# Mutating a minibinder against a Lichenibacterium dehydratase

The target is a dehydratase from Lichenibacterium.

Target sequence: MPDLYFEDFTAGAALAEAELTVAAEDAAFYAAAFGPGAAGPGDGGPHPPLPGWHVAALGMRLLFEAFLHRTAGLGGPGIEAVAWPCPVRVGDTLHFSATVAGARPSASRPGMGLVQLAITLRNQDRACVMTQENAVMVARRRSGAPRDGTETKA

Starting binder: MSREELRRELEETVKMAREIIDEAIREARELGIPVEEIRRELQEANFDPIVRAYILRWLLEKAERRR

This is the structural model for those sequences.
């Protein structure tokens, strides 16, 4: 049962944070599942930096863990912008945080609103490793909902 | 929602994404396009199933801890 709705996403709202440490096993999983299928020319040394979209996937998992799993989410356009200012390597600890960059009710769908999140991942040295603008459609709380059980004929 | 069902969903998600990626790699080779040039675009185009896989992995981790 979700407990976060559109009305909870306001400018200045304190949004839950989360973190994870990048495991070698996860890097192996991503490469096998979503890579080009061949051993790359690799450096033969320590693990190479994670692909940008791998970092973004970890960011989305962290978003879900932090608060989206409690949110009355309705899907949405998703990532509107992403950048990777610094590399991420196995062993790094990624700290997720987000702010509400915008929130507006839907004119065409009165039961929902659009929330724009500004997401940042920082590593253990507080360096920014990813910024992401992410849009989520979120249900509004039922305001004015009938309490008497009356409903129109289906 | 059982751990077995979550694991099966994860495997199916990865299998479907893998098939799409492998087909695109074969097509790139037929056109003489280096695979390295399309790798980033393939991951971007398949980002939805990648995210789904990571959420399913997270759910499995939670299910294993709740025993």

Every structure and outcome here is a computational prediction, not a measurement.

## Trial 1: Glu23→Arg + Gln43→Glu + Glu44→Asp

Problem: The starting binder is the first baseline. Does rearranging its charges help?

Solution: The variant scores far below it, with no reliable placement on the target. In the baseline, Gln43 hydrogen-bonds to target Tyr30, Gln43 and Glu44 touch target Trp53, and Glu23 makes no steady contact. No single mutation can be blamed.

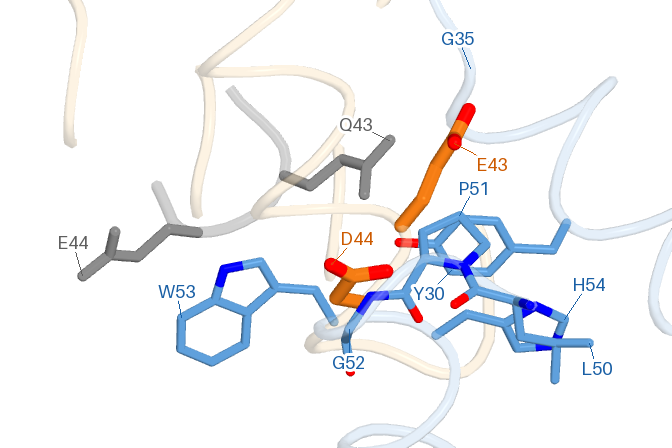
Gln43→Glu + Glu44→Asp near target Tyr30 and Trp53, with old side chains gray, new ones orange and target residues blue. Dashes in these pictures mark polar contacts in a single prediction; the text follows the consensus of the predictions, so the two can differ.

## Trial 2: Ile21→Ala + Glu44→Lys + Phe47→Val + Val51→Glu

Problem: How do two smaller side chains and two charge changes fare?

Solution: They rank far worse, leaving the binding mode uncertain. Originally, Ile21 touches target Phe34, Val51 meets target Met60, and Phe47 nestles among target Trp53, Ala56, Ala57, Met60 and Ile79. Lost hydrophobic packing is a plausible cause.

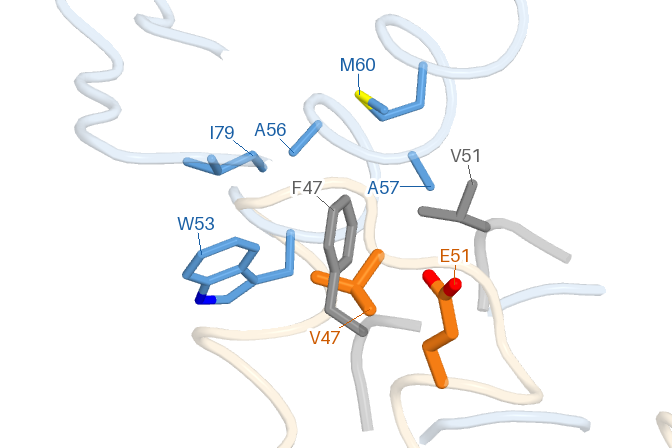
Phe47→Val + Val51→Glu near target Trp53 and Met60.

## Trial 3: Phe47→Trp + Ile50→Leu

Problem: What follows from two helix 2 mutations that stay hydrophobic?

Solution: They are expected to hurt greatly, and no dependable complex emerges. Tryptophan may overfill the Phe47 site, or leucine's different branching may spoil the fit Ile50 has against target Tyr30 and Phe34.

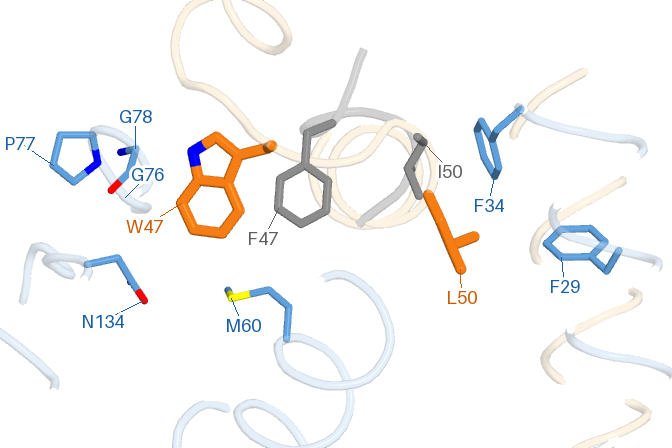
Phe47→Trp + Ile50→Leu with target Phe29, Phe34 and Met60.

## Trial 4: Arg39→Tyr + Gln43→Lys + Glu44→Leu + Arg57→Trp

Problem: Does a more hydrophobic helix 2 help?

Solution: This version scores far below the baseline and cannot be placed confidently. Tryptophan cannot keep Arg57's salt bridge to target Asp26, and lysine may disturb the hydrogen bond to target Tyr30, though neither effect is isolated.

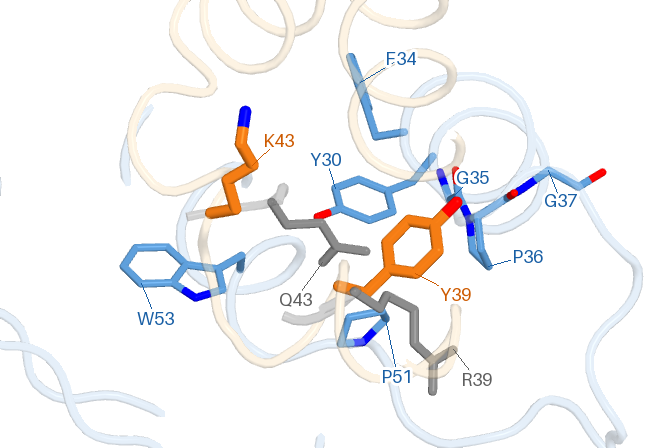
Gln43→Lys + Arg39→Tyr near target Tyr30 and Pro36.

## Trial 5: Arg18→Trp + Phe47→Val + Ile50→Tyr

Problem: What happens when two aromatic side chains arrive and one leaves?

Solution: The design ranks far worse, without a trustworthy pose. Arg18, on helix 1, normally hydrogen-bonds to the backbone of target Ala32, Ala33 and Gly35. Tryptophan probably cannot reproduce that network, and the other mutations may disrupt hydrophobic packing.

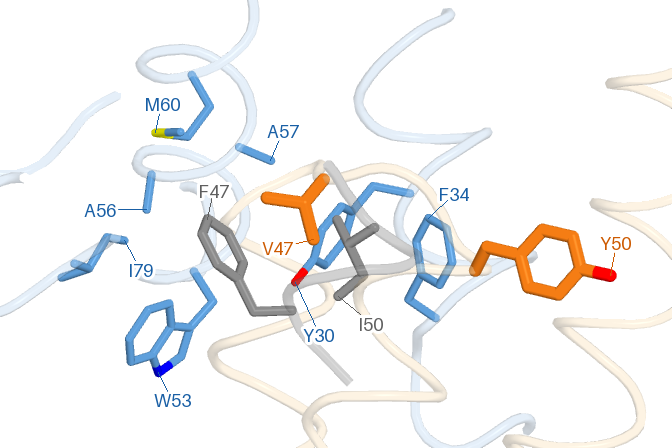
Phe47→Val + Ile50→Tyr near target Tyr30, Phe34 and Trp53.

## Trial 6: Arg39→Ala

Problem: What does trimming this helix 2 arginine do?

Solution: It is expected to hurt badly, and the binder's position becomes uncertain. Arg39's only steady contact is with target Pro36, which hardly explains so large an effect.

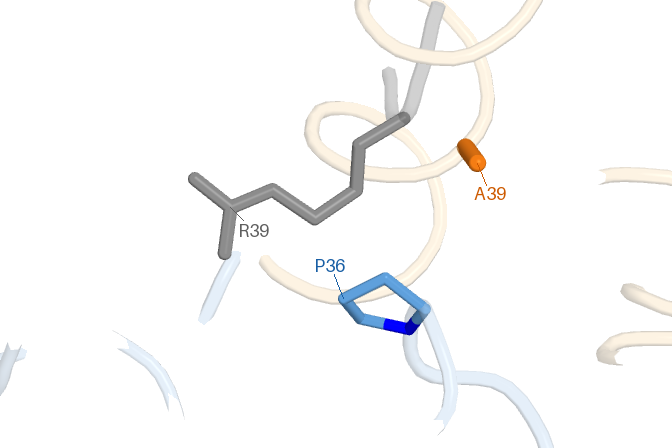
Arg39→Ala beside target Pro36.

## Trial 7: Arg18→His + Gln43→Trp + Glu44→Tyr

Problem: How do rings compare with these flexible polar side chains?

Solution: They score far below the baseline, with no convincing docking. The hydrogen bonds of Arg18 and Gln43 may be lost, and the added bulk could crowd target Trp53.

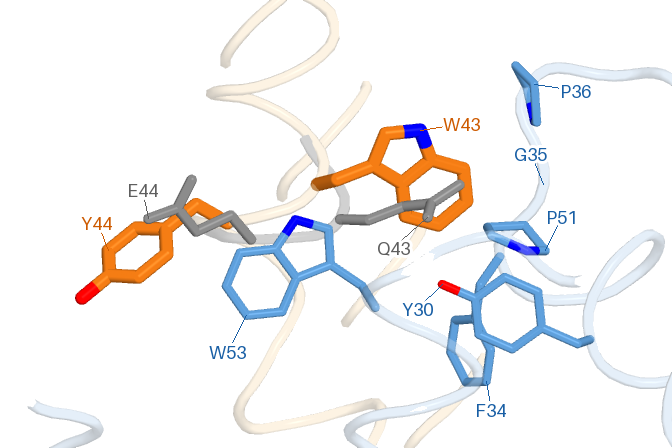
Gln43→Trp + Glu44→Tyr with target Tyr30 and Trp53.

## Trial 8: Tyr54→Arg

Problem: Does arginine suit this helix 2 position?

Solution: It ranks far worse, and the modelled complex is unreliable. Tyr54 hydrogen-bonds to target Asp26 and His54 while lying against target Phe29, Tyr30, Ala57 and Leu58. A flexible, charged chain probably cannot replace both ring and hydroxyl.

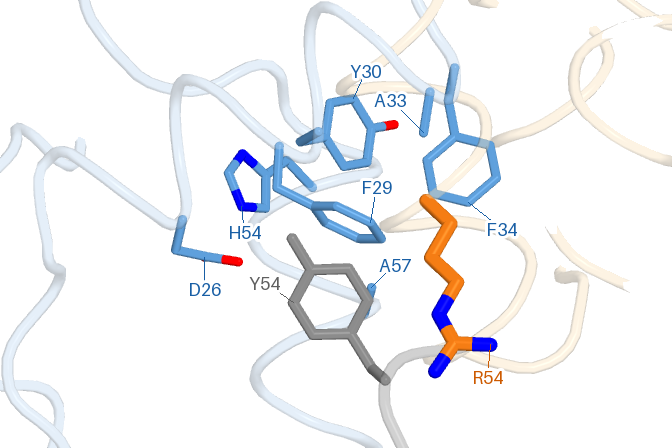
Tyr54→Arg among target Asp26, Phe29, Tyr30 and His54.

## Trial 9: Arg39→Glu

Problem: What does reversing this charge do?

Solution: The variant scores far below the baseline and lacks a settled pose. Losing Arg39's contact with target Pro36 explains little, though a negative charge may be unwelcome beside that loop.

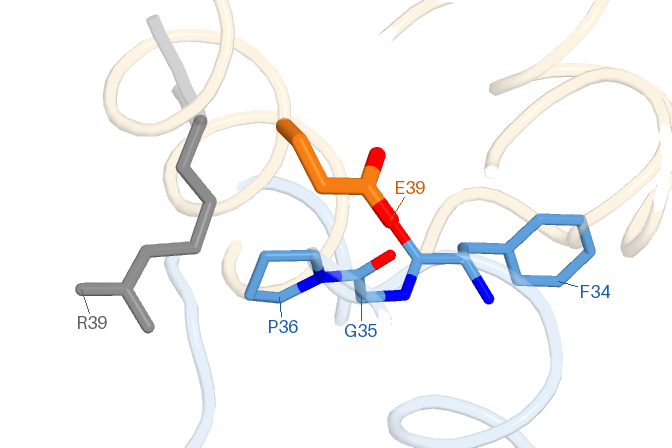
Arg39→Glu near target Gly35 and Pro36.

## Trial 10: Arg18→Gln + Ile25→Val + Gln43→Glu

Problem: Do two shorter helix 1 side chains and an extra acid help?

Solution: Together they are expected to hurt greatly, leaving the placement doubtful. Glutamine may fall short of the target backbone that Arg18 reaches. The residues facing target Pro36 and Tyr30 change too, so the cause remains open.

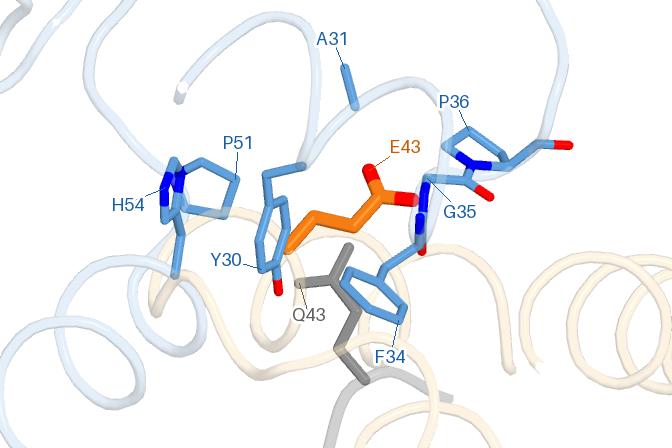
Gln43→Glu near target Tyr30 and Pro51.

## Trial 11: Arg18→His + Ile25→Thr + Glu61→Asp

Problem: How does shortening side chains on both helices fare?

Solution: It ranks far worse, with no credible arrangement. Histidine may miss Arg18's backbone partners, threonine brings polarity to target Pro36, and aspartate may strain the salt bridge from binder Glu61 to target Arg61.

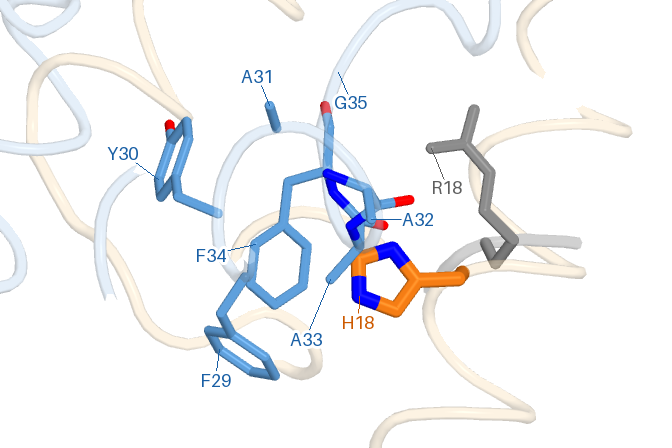
Arg18→His near target Ala32, Ala33 and Gly35.

## Trial 12: Lys15→Arg + Ile25→Val

Problem: What comes of two conservative mutations in helix 1?

Solution: The pair scores above the baseline and is carried forward. Position 15 has no steady target contact before or after. Val25 still touches target Pro36, and binder Val35 now joins it. The smaller side chain may let that loop settle closer, but neither mutation is tested alone.

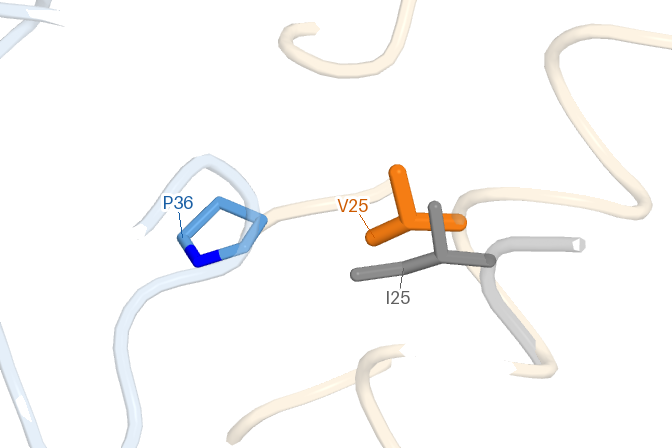
Ile25→Val beside target Pro36.

## Trial 13: Arg39→Glu

Problem: How does this reversal fare on the new baseline?

Solution: Again it ranks far worse, with the pose unresolved. In this baseline, Arg39 touches target Pro36 and also forms a salt bridge with target Asp43, suggesting that glutamate meets repulsion.

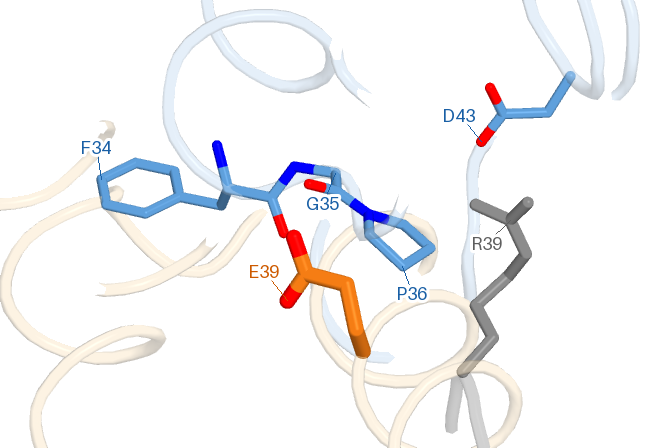
Arg39→Glu near target Pro36 and Asp43.

## Trial 14: Arg40→Glu

Problem: What about the same reversal one residue along?

Solution: It is expected to help and joins the baseline. Both side chains only graze target Trp53, so the contacts do not explain the gain.

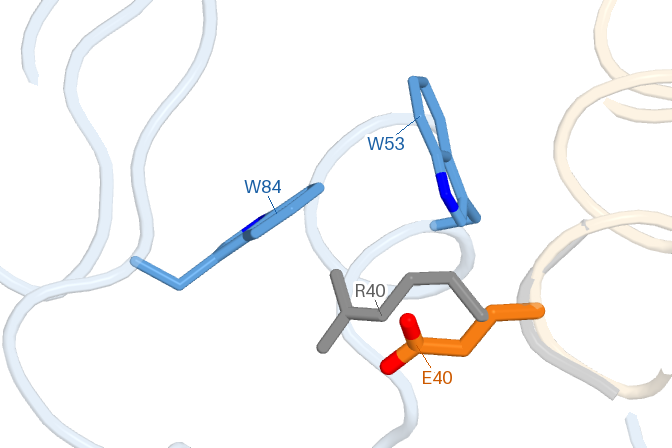
Arg40→Glu with target Trp53 and Trp84.

## Trial 15: Gln43→Glu + Asn46→Gln + Trp58→Tyr + Lys62→Gln

Problem: Does helix 2 benefit from a smaller aromatic and three polar swaps?

Solution: The combination ranks better and becomes the baseline. Glu43 keeps the hydrogen bond to target Tyr30, so this mutation from trials 1 and 10 is tolerable here. Tyr58 retains contact with target Arg61, Phe64 and Glu65 but loses target His69, while binder Leu59 gains target Phe64. Positions 46 and 62 still make no steady contact. The credit cannot be divided.

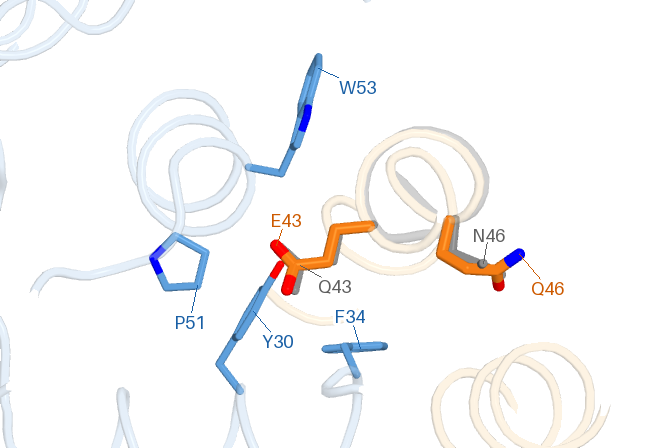
Gln43→Glu + Asn46→Gln near target Tyr30 and Trp53.

## Trial 16: Arg39→Ala + Glu40→Asp + Pro49→Lys

Problem: What if helix 2 loses a proline while two side chains shrink?

Solution: The result scores above the baseline and replaces it. Ala39 still touches target Pro36, while positions 40 and 49 still only brush target Trp53 and Phe34, respectively. Contacts leave the gain unexplained, though removing proline may steady the helix. Given trial 6, alanine's effect appears to depend on the surrounding sequence.

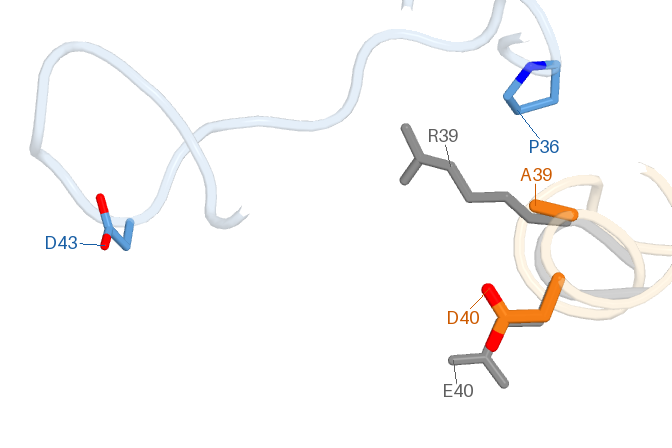
Arg39→Ala + Glu40→Asp with target Pro36 and Asp43.

## Trial 17: Val14→Ile

Problem: Does an extra carbon matter at this helix 1 position?

Solution: The variant ranks about level with the baseline, so Val14 stays. Both residues rest against target Phe29 and Ala33, suggesting that the extra bulk fits but adds little.

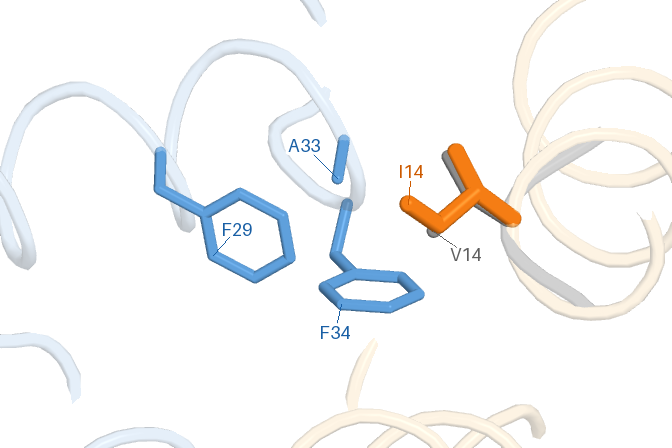
Val14→Ile beside target Phe29 and Ala33.

## Trial 18: Ala39→Ser + Phe47→Tyr + Arg57→Tyr + Tyr58→Asn

Problem: How do four neutral, hydrogen-bonding replacements fare in helix 2?

Solution: They score far below the baseline and are dropped. Ser39 keeps target Pro36. Tyr47 gains a hydrogen bond to the backbone of target Ala56 but loses target Met60. Tyr57 gives up the salt bridge to target Asp26 and contact with target Phe29, and Asn58 scarcely reaches Tyr58's former partners. Elsewhere, binder Glu43 gains target Pro51 and binder Tyr54 loses target Tyr30. The losses probably outweigh the additions.

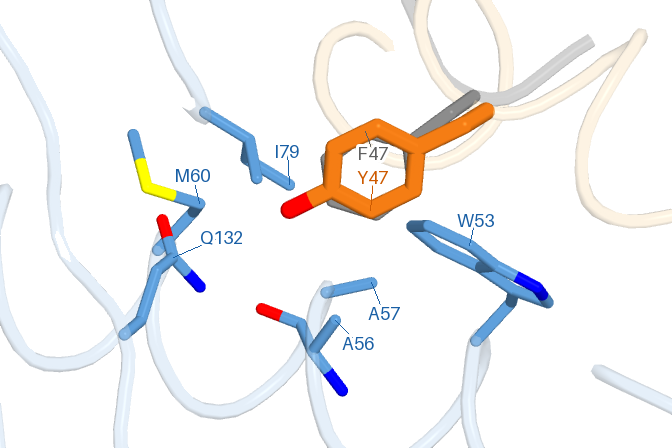
Phe47→Tyr among target Trp53, Ala56 and Met60.

## The best design and what the target favors

The trial 16 design is best overall, ranking far better than the start, with a confidently predicted interface. It carries Lys15→Arg + Ile25→Val + Arg39→Ala + Arg40→Asp + Gln43→Glu + Asn46→Gln + Pro49→Lys + Trp58→Tyr + Lys62→Gln.

Final binder: MSREELRRELEETVRMAREIIDEAVREARELGIPVEEIADELEEAQFDKIVRAYILRYLLEQAERRR

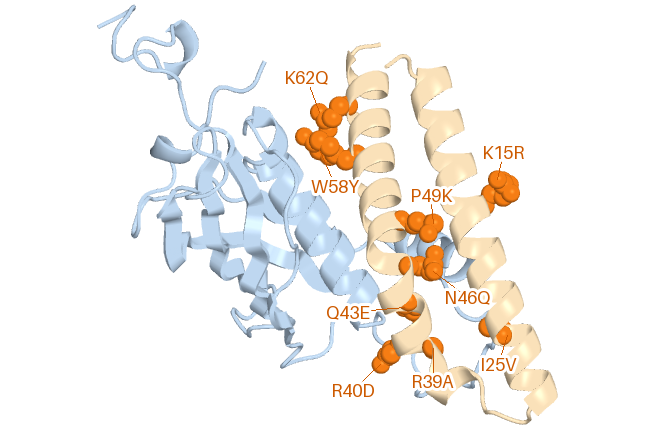
The final complex, with the target pale blue, the binder pale orange and side chains that differ from the start as orange spheres.

The predictions favor two aromatic anchors: binder Phe47 between target Trp53 and Met60, and binder Tyr54 bonding to target Asp26 and His54. Around them, aliphatic side chains suit the surface, with binder Ile21 and Ile50 on target Phe34, binder Val25 and Val35 on target Pro36, and valine or isoleucine at binder position 14. Binder position 58 accepts tyrosine or tryptophan.

The favored polar contacts use long side chains: binder Arg18 to the target backbone, binder Gln43 or Glu43 to target Tyr30, binder Arg57 to target Asp26, and binder Glu61 to target Arg61.

The predictions argue most directly against Tyr54→Arg and Arg39→Glu, while Arg39→Ala depends on context. Every variant replacing binder Arg18, Phe47, Ile50 or Arg57 also ranks far worse, although always with other mutations present. The predicted gains come from keeping these residues and adjusting their surroundings.